# A nanobody against a bacterial UPF0033 domain

The starting design is a 121-residue nanobody that lays its CDR3 across the helices of a bacterial UPF0033 domain-containing protein, while its CDR1, CDR2 and framework meet the neighboring helical surface and a loop. All structures and outcomes here come from computational prediction, and none is measured.

Target: MADVKVDKSIDARGSYCPGPLMELIKSIKGAEVGSVIEVLSSDLGSAKDIPEWVAKVGHELVYNEKASDGEYWRIAVKKVK

Starting design: QVQLVESGGGLVQAGGSLRLSCAASGFTYSYYIHYWYRQAPGKEREWVAAISDSGSYTRYADSVKGRFTISRDNAKNTVYLQMNSLKPEDTAVYYCNVLEYDYDYNADTYWGQGTQVTVSA

Predicted structure:
Amino acid sequence: MADVKVDKSIDARGSYCPGPLMELIKSIKGAEVGSVIEVLSSDLGSAKDIPEWVAKVGHELVYNEKASDGEYWRIAVKKVK
Amino acid sequence: QVQLVESGGGLVQAGGSLRLSCAASGFTYSYYIHYWYRQAPGKEREWVAAISDSGSYTRYADSVKGRFTISRDNAKNTVYLQMNSLKPEDTAVYYCNVLEYDYDYNADTYWGQGTQVTVSA
Repeated sequence: MADVKVDKSIDARGSYCPGPLMELIKSIKGAEVGSVIEVLSSDLGSAKDIPEWVAKVGHELVYNEKASDGEYWRIAVKKVK
Repeated sequence: QVQLVESGGGLVQAGGSLRLSCAASGFTYSYYIHYWYRQAPGKEREWVAAISDSGSYTRYADSVKGRFTISRDNAKNTVYLQMNSLKPEDTAVYYCNVLEYDYDYNADTYWGQGTQVTVSA
């Protein structure tokens, strides 16, 4: 738990899907392999489509959890290639 | 440039059915996810359903599970939303949306203009 370091967190709460996924793609393109990028999204569609994109292109889903302090999700992805 | 044209909206009584269509053209990249969203007056836009380019991935919002079915016809580049057991709370403008992407981190998204669905009590 405390061992997962997020290298960049993108606050996309206020965007509709696929806006949050678009922000993730842009950020991961420029990131070093091994980087963990978090996206915060209020959109349920994004909470479902980000994991699907990650699995299809072959990166690692670190977590996808609904926040306890509001109506949004925290979704973390690790660039593995 | 991708263009999306929705059709099939209209007025229907509660308990009835409608089928929405989203005709797509102009894709640049090899992969895509199609979405349906809806927006009722005074409310935020709400995700309804998604389907992948192969059709193997489908997902639904809890509020429509068991009543709505998303499908696609690849020969026509058209995605459908079959809406059964309609309720007044399903009244909204329904939007077709697509994300197109490839493995080189290219991605673009497009929205249709929307089609009105009105469900009377």

Numbering runs sequentially along each chain. The nanobody's CDR3 covers a hydrophobic patch that includes the target's Leu21, Met22, Ile25 and Trp53, while its CDR1 and CDR2 face the target's charged Lys48, Asp49, Glu52 and Lys56.

Each mutant is built on and compared with the current lead, initially the starting design. Swapped residues always belong to the nanobody, and the partners they touch belong to the target.

## Leucine 99 to phenylalanine

Leu99, in CDR3, rests against Pro18, Leu21 and Met22. Modeled with phenylalanine here, the mutant appears to bind about as well as the current lead. The ring keeps those partners and reaches Ile25, suggesting room for a larger hydrophobic group. Elsewhere, the nanobody's Tyr57 gains contacts and its Arg45 loses one. The swap is not kept.

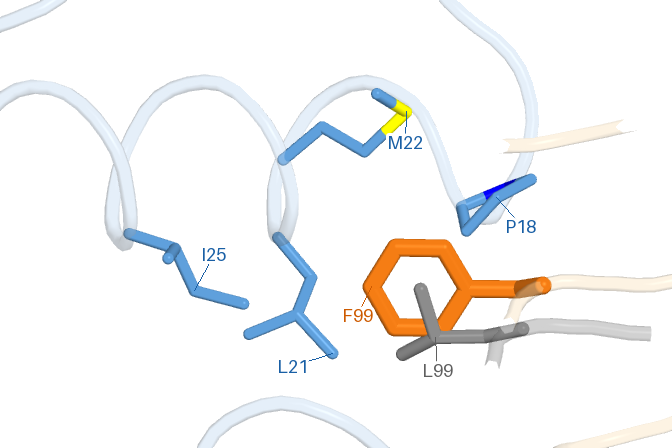
Leucine 99 to phenylalanine beside Pro18, Leu21, Met22 and Ile25, with the old side chain gray, the new one orange and target residues blue. In every panel, a dashed line is a polar contact in that particular model; only those that persist from model to model count as bonds in the text.

## Aspartate 53 to histidine, asparagine 97 to aspartate, alanine 107 to serine

Asp53 in CDR2 forms a salt bridge with Lys56. In CDR3, Asn97 grazes Cys17 and Pro18, and Ala107 sits on Met22 and Ile25. Make these swaps and the predicted binder ends up weaker, with no reliable pose. Added polarity beside hydrophobic residues may hurt, but the effects cannot be separated.

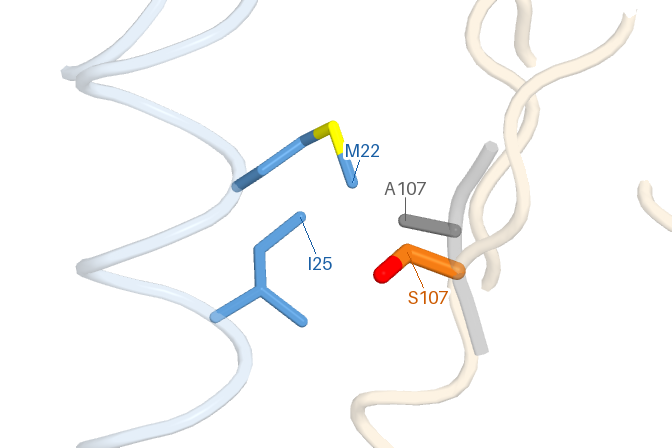
Alanine 107 to serine, with Met22 and Ile25.

## Leucine 99 to threonine

This swap alone replaces the leucine lying on Pro18, Leu21 and Met22. It is likely a large setback, and the model cannot place the nanobody with confidence. Since phenylalanine is tolerated, short, polar threonine probably fails to cover the hydrophobic patch.

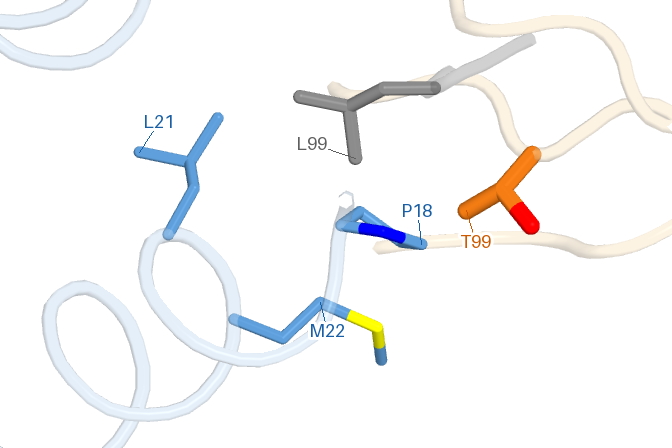
Leucine 99 to threonine, with Pro18, Leu21 and Met22.

## Aspartate 53 to histidine, tyrosine 101 to arginine, alanine 107 to glycine

Asp53 pairs with Lys56, CDR3's Tyr101 leans on Trp53, and Ala107 touches Met22 and Ile25. Predicted binding worsens sharply, and no dependable pose emerges. Trading a ring for a charge while removing a methyl group may strip away too much nonpolar contact.

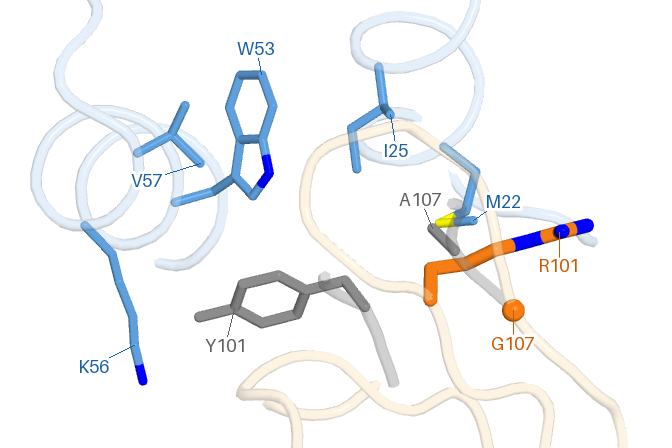
Tyrosine 101 to arginine and alanine 107 to glycine, with Met22, Ile25, Trp53, Lys56 and Val57.

## Tyrosine 35 to arginine, tyrosine 101 to serine, aspartate 104 to glutamate

Tyr35 in CDR1 contacts Cys17 and hydrogen bonds to Asp49, Tyr101 meets Trp53, and CDR3's Asp104 brushes Lys29. In the model, the combination appears to impair binding and leaves the pose uncertain. Loss of the aromatic rings is a plausible cause, though neither is tested alone.

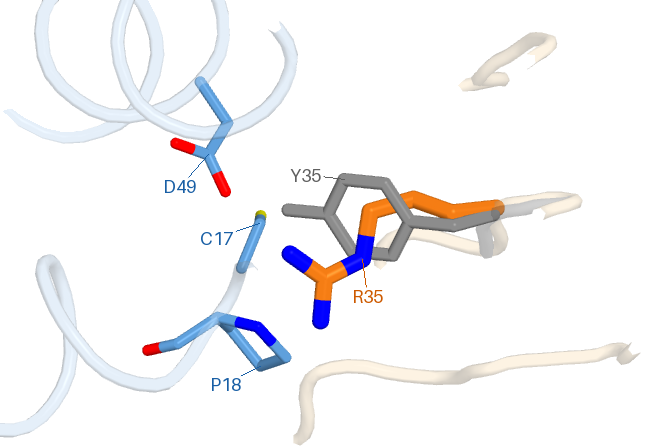
Tyrosine 35 to arginine, overlaid on the earlier design's pose, with Cys17, Pro18 and Asp49.

## Tyrosine 35 to isoleucine, tyrosine 105 to alanine

Tyr35 spans Cys17 and Asp49, while CDR3's Tyr105 lies against Ile25, Ile28, Lys29 and Trp53 and hydrogen bonds to His59. Swap both and the expected result is a weaker binder, without a settled pose. Neither new side chain can hydrogen bond, which may contribute.

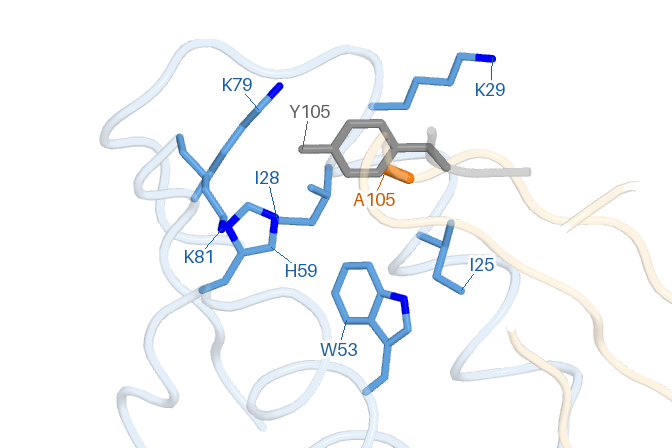
Tyrosine 105 to alanine, with Ile25, Ile28, Lys29, Trp53, His59, Lys79 and Lys81.

## Tyrosine 103 to glutamate

Tyr103, in CDR3, rests on Val57. Glutamate here is likely an improvement. It only skims Lys56 and Val57, but the nanobody's Tyr57 gains hydrogen bonds to the side chain and backbone of Asp49, and its Tyr101 now reaches Val57. The benefit may come from better seating of those tyrosines, or from negative charge near Lys56. This mutant becomes the current lead.

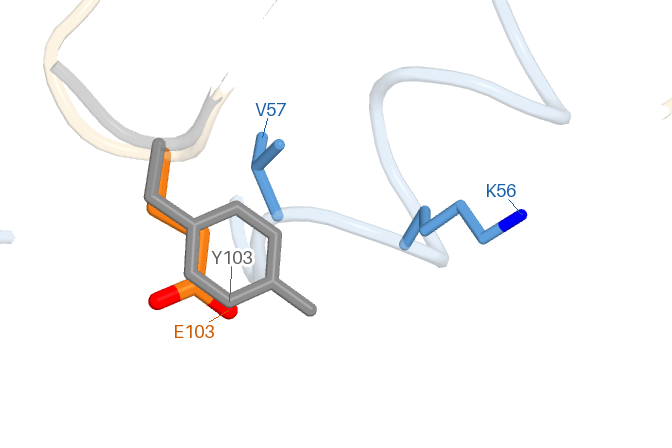
Tyrosine 103 to glutamate, with Lys56 and Val57.

## Serine 54 to aspartate, threonine 109 to asparagine

Ser54 in CDR2 has no lasting partner, and Thr109 in CDR3 touches Met22. Predicted binding holds. Asp54 stays clear of the target, while Asn109 keeps Met22 and adds Pro18, apparently to little effect. Neither swap is kept.

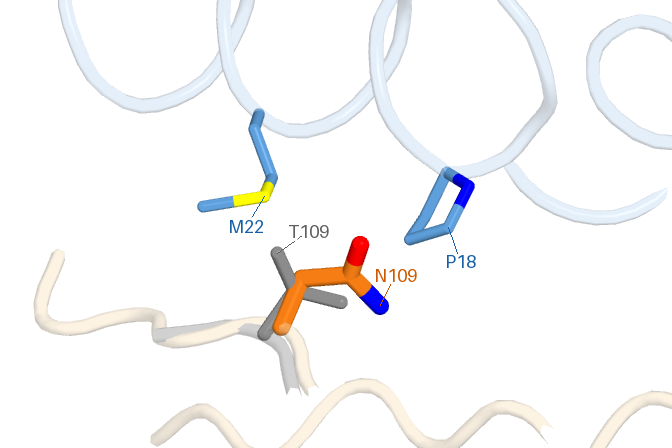
Threonine 109 to asparagine, with Pro18 and Met22.

## Tyrosine 35 to isoleucine, tyrosine 57 to glycine, tyrosine 101 to asparagine

Tyr35 and CDR2's Tyr57 both hydrogen bond to Asp49, and Tyr101 covers Trp53, Lys56 and Val57. The modeled mutant appears to bind far more weakly and has no trustworthy pose. It probably loses anchors on both the charged and hydrophobic surfaces.

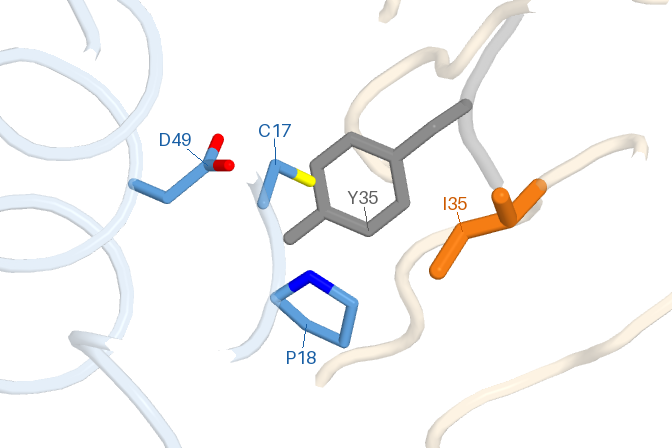
Tyrosine 35 to isoleucine, with Cys17, Pro18 and Asp49.

## Tyrosine 57 to threonine, leucine 99 to aspartate

Tyr57 lies along Lys48 and Glu52 and hydrogen bonds to Asp49 and the nearby backbone, while Leu99 covers Pro18, Leu21 and Met22. With these swaps, the nanobody is predicted to end up much weaker, its placement unresolved. Burying a charge at 99 could suffice, given the result with threonine there.

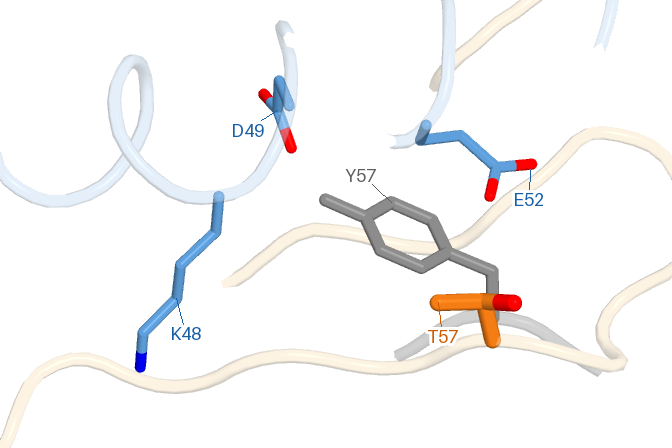
Tyrosine 57 to threonine, overlaid on the earlier design's pose, with Lys48, Asp49 and Glu52.

## Isoleucine 33 to valine, arginine 59 to lysine, leucine 99 to lysine

Ile33 in CDR1 touches Asp49, Arg59 in CDR2 lies against Lys48, and Leu99 sits on the hydrophobic patch. This set is likely a major setback, and it yields no convincing pose. The swaps at 33 and 59 are conservative, so suspicion falls on the charge at 99.

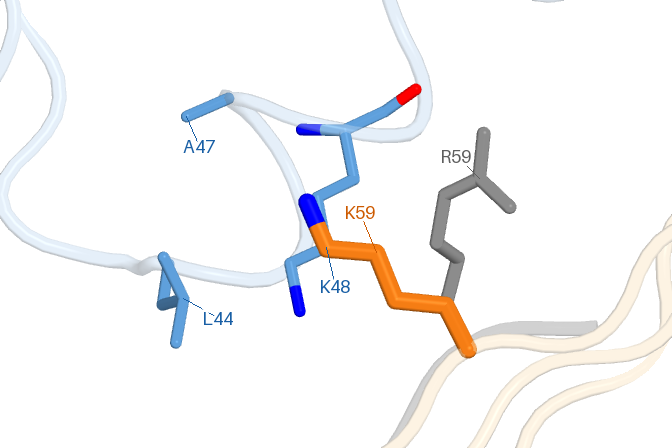
Arginine 59 to lysine, overlaid on the earlier design's pose, with Leu44, Ala47 and Lys48.

## Serine 52 to asparagine, tyrosine 105 to aspartate, alanine 107 to valine

Ser52 in CDR2 just reaches Glu52. Tyr105 contacts Ile28, Lys29 and Trp53 and hydrogen bonds to His59, and Ala107 touches Ile25. Predicted binding improves, and this mutant becomes the current lead.

Asn52 hydrogen bonds to Glu52, and Val107 spreads over Met22, Ile25 and Lys26. Asp105 gives up Ile28 and Trp53 but stays against Lys29 and keeps the His59 bond. The nanobody's Asn106 and Asp104 backbone also gain hydrogen bonds to Lys29. Position 105 evidently can do without a ring, and an acid may suit this lysine-bearing edge, although no single swap can claim the gain.

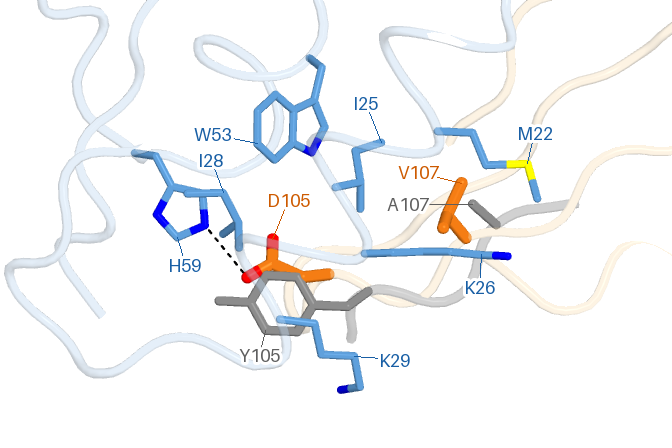
Tyrosine 105 to aspartate and alanine 107 to valine, with Met22, Ile25, Lys26, Ile28, Lys29, Trp53 and His59.

## Aspartate 53 to serine, threonine 109 to asparagine

Asp53 bridges to Lys56, and Thr109 rests on Met22. Modeling both swaps appears to leave binding unaffected. Asn109 keeps Met22, while Ser53 has no steady partner, so the salt bridge seems dispensable here. The current lead stands.

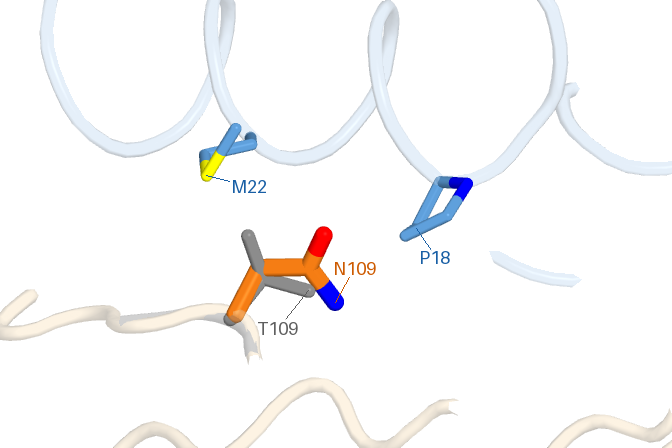
Threonine 109 to asparagine, with Pro18 and Met22.

## Aspartate 53 to glycine, tyrosine 57 to isoleucine, asparagine 106 to aspartate

Asp53 pairs with Lys56, Tyr57 hydrogen bonds to Asp49 and the Lys48 backbone, and CDR3's Asn106 hydrogen bonds to Lys29. Swap all three and the computed binder ends up weaker. Asp106 forms a salt bridge with Lys29, but Gly53 loses contact and Ile57 only grazes Glu52. Because serine is tolerated at 53, the missing tyrosine is the likelier cause.

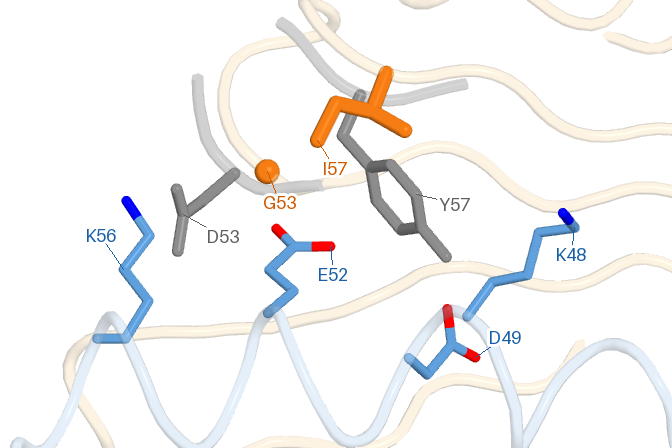
Tyrosine 57 to isoleucine and aspartate 53 to glycine, with Lys48, Asp49, Glu52 and Lys56.

## Tyrosine 57 to arginine, tyrosine 101 to arginine

Tyr57 sits among Lys48, Asp49 and Glu52, and Tyr101 against Trp53, Lys56 and Val57. The pair of swaps is likely a severe setback, with no credible pose. Despite the nearby acids, arginine may replace the rings poorly and be repelled by the target's lysines.

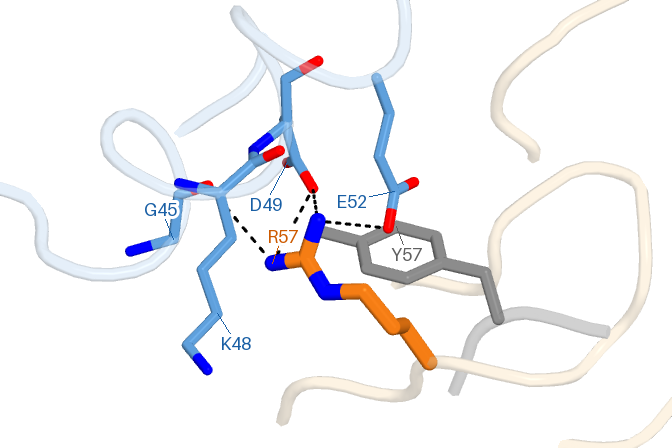
Tyrosine 57 to arginine, with Gly45, Lys48, Asp49 and Glu52.

## Histidine 34 to threonine, threonine 109 to asparagine

His34 in CDR1 has no consistent target contact, and Thr109 touches Met22. Predicted binding improves, and both swaps are kept. Thr34 remains off the target, Asn109 stays on Met22, and the nanobody's Tyr31 newly reaches Val57. Asn109 brings no gain in its other pairings, hinting at an indirect effect of Thr34, but the contacts do not settle it.

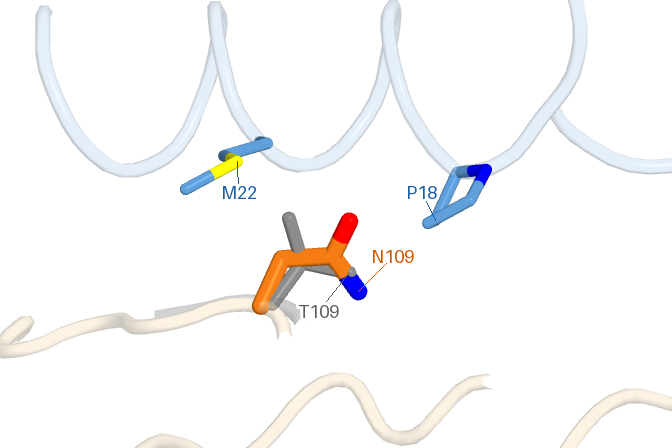
Threonine 109 to asparagine, with Pro18 and Met22.

## The final design

That last mutant is the best overall, with a confidently modeled interface and far better predicted binding than the start. It carries Thr34, Asn52, Glu103, Asp105, Val107 and Asn109.

Final sequence: QVQLVESGGGLVQAGGSLRLSCAASGFTYSYYITYWYRQAPGKEREWVAAINDSGSYTRYADSVKGRFTISRDNAKNTVYLQMNSLKPEDTAVYYCNVLEYDEDDNVDNYWGQGTQVTVSA

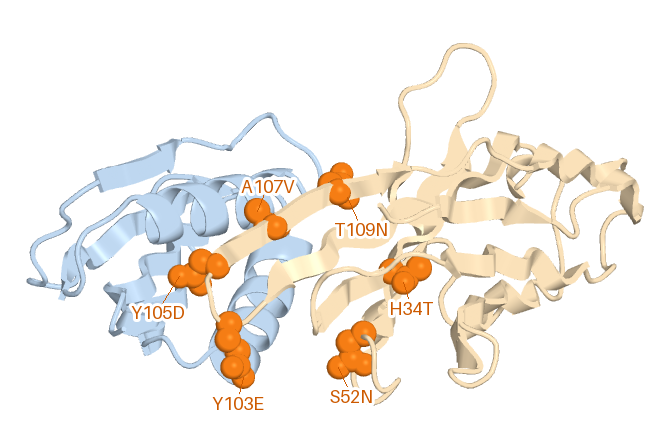
The final complex, with the target pale blue, the nanobody pale orange and side chains that differ from the start as orange spheres.

## What this target wants

The predictions favor a hydrophobic center, with leucine or phenylalanine at nanobody position 99 against the target's Pro18, Leu21 and Met22. The best design extends that cover with Val107 on Met22 and Ile25, and Tyr101 on Ile25, Trp53 and Val57.

They also favor keeping the nanobody's Tyr35 and Tyr57, which hydrogen bond to the target's Asp49. Around the edge, they favor glutamate at 103 near the target's Lys56 and, as part of a combined change, aspartate at 105 by Lys29 and His59 and asparagine at 52 by Glu52. Nanobody positions 53, 54 and 109 look more forgiving.

Avoid small polar or charged residues at 99. Be wary of replacing the tyrosines at 35, 57 and 101: every mutant lacking one is predicted to bind more weakly, although each carries other swaps too.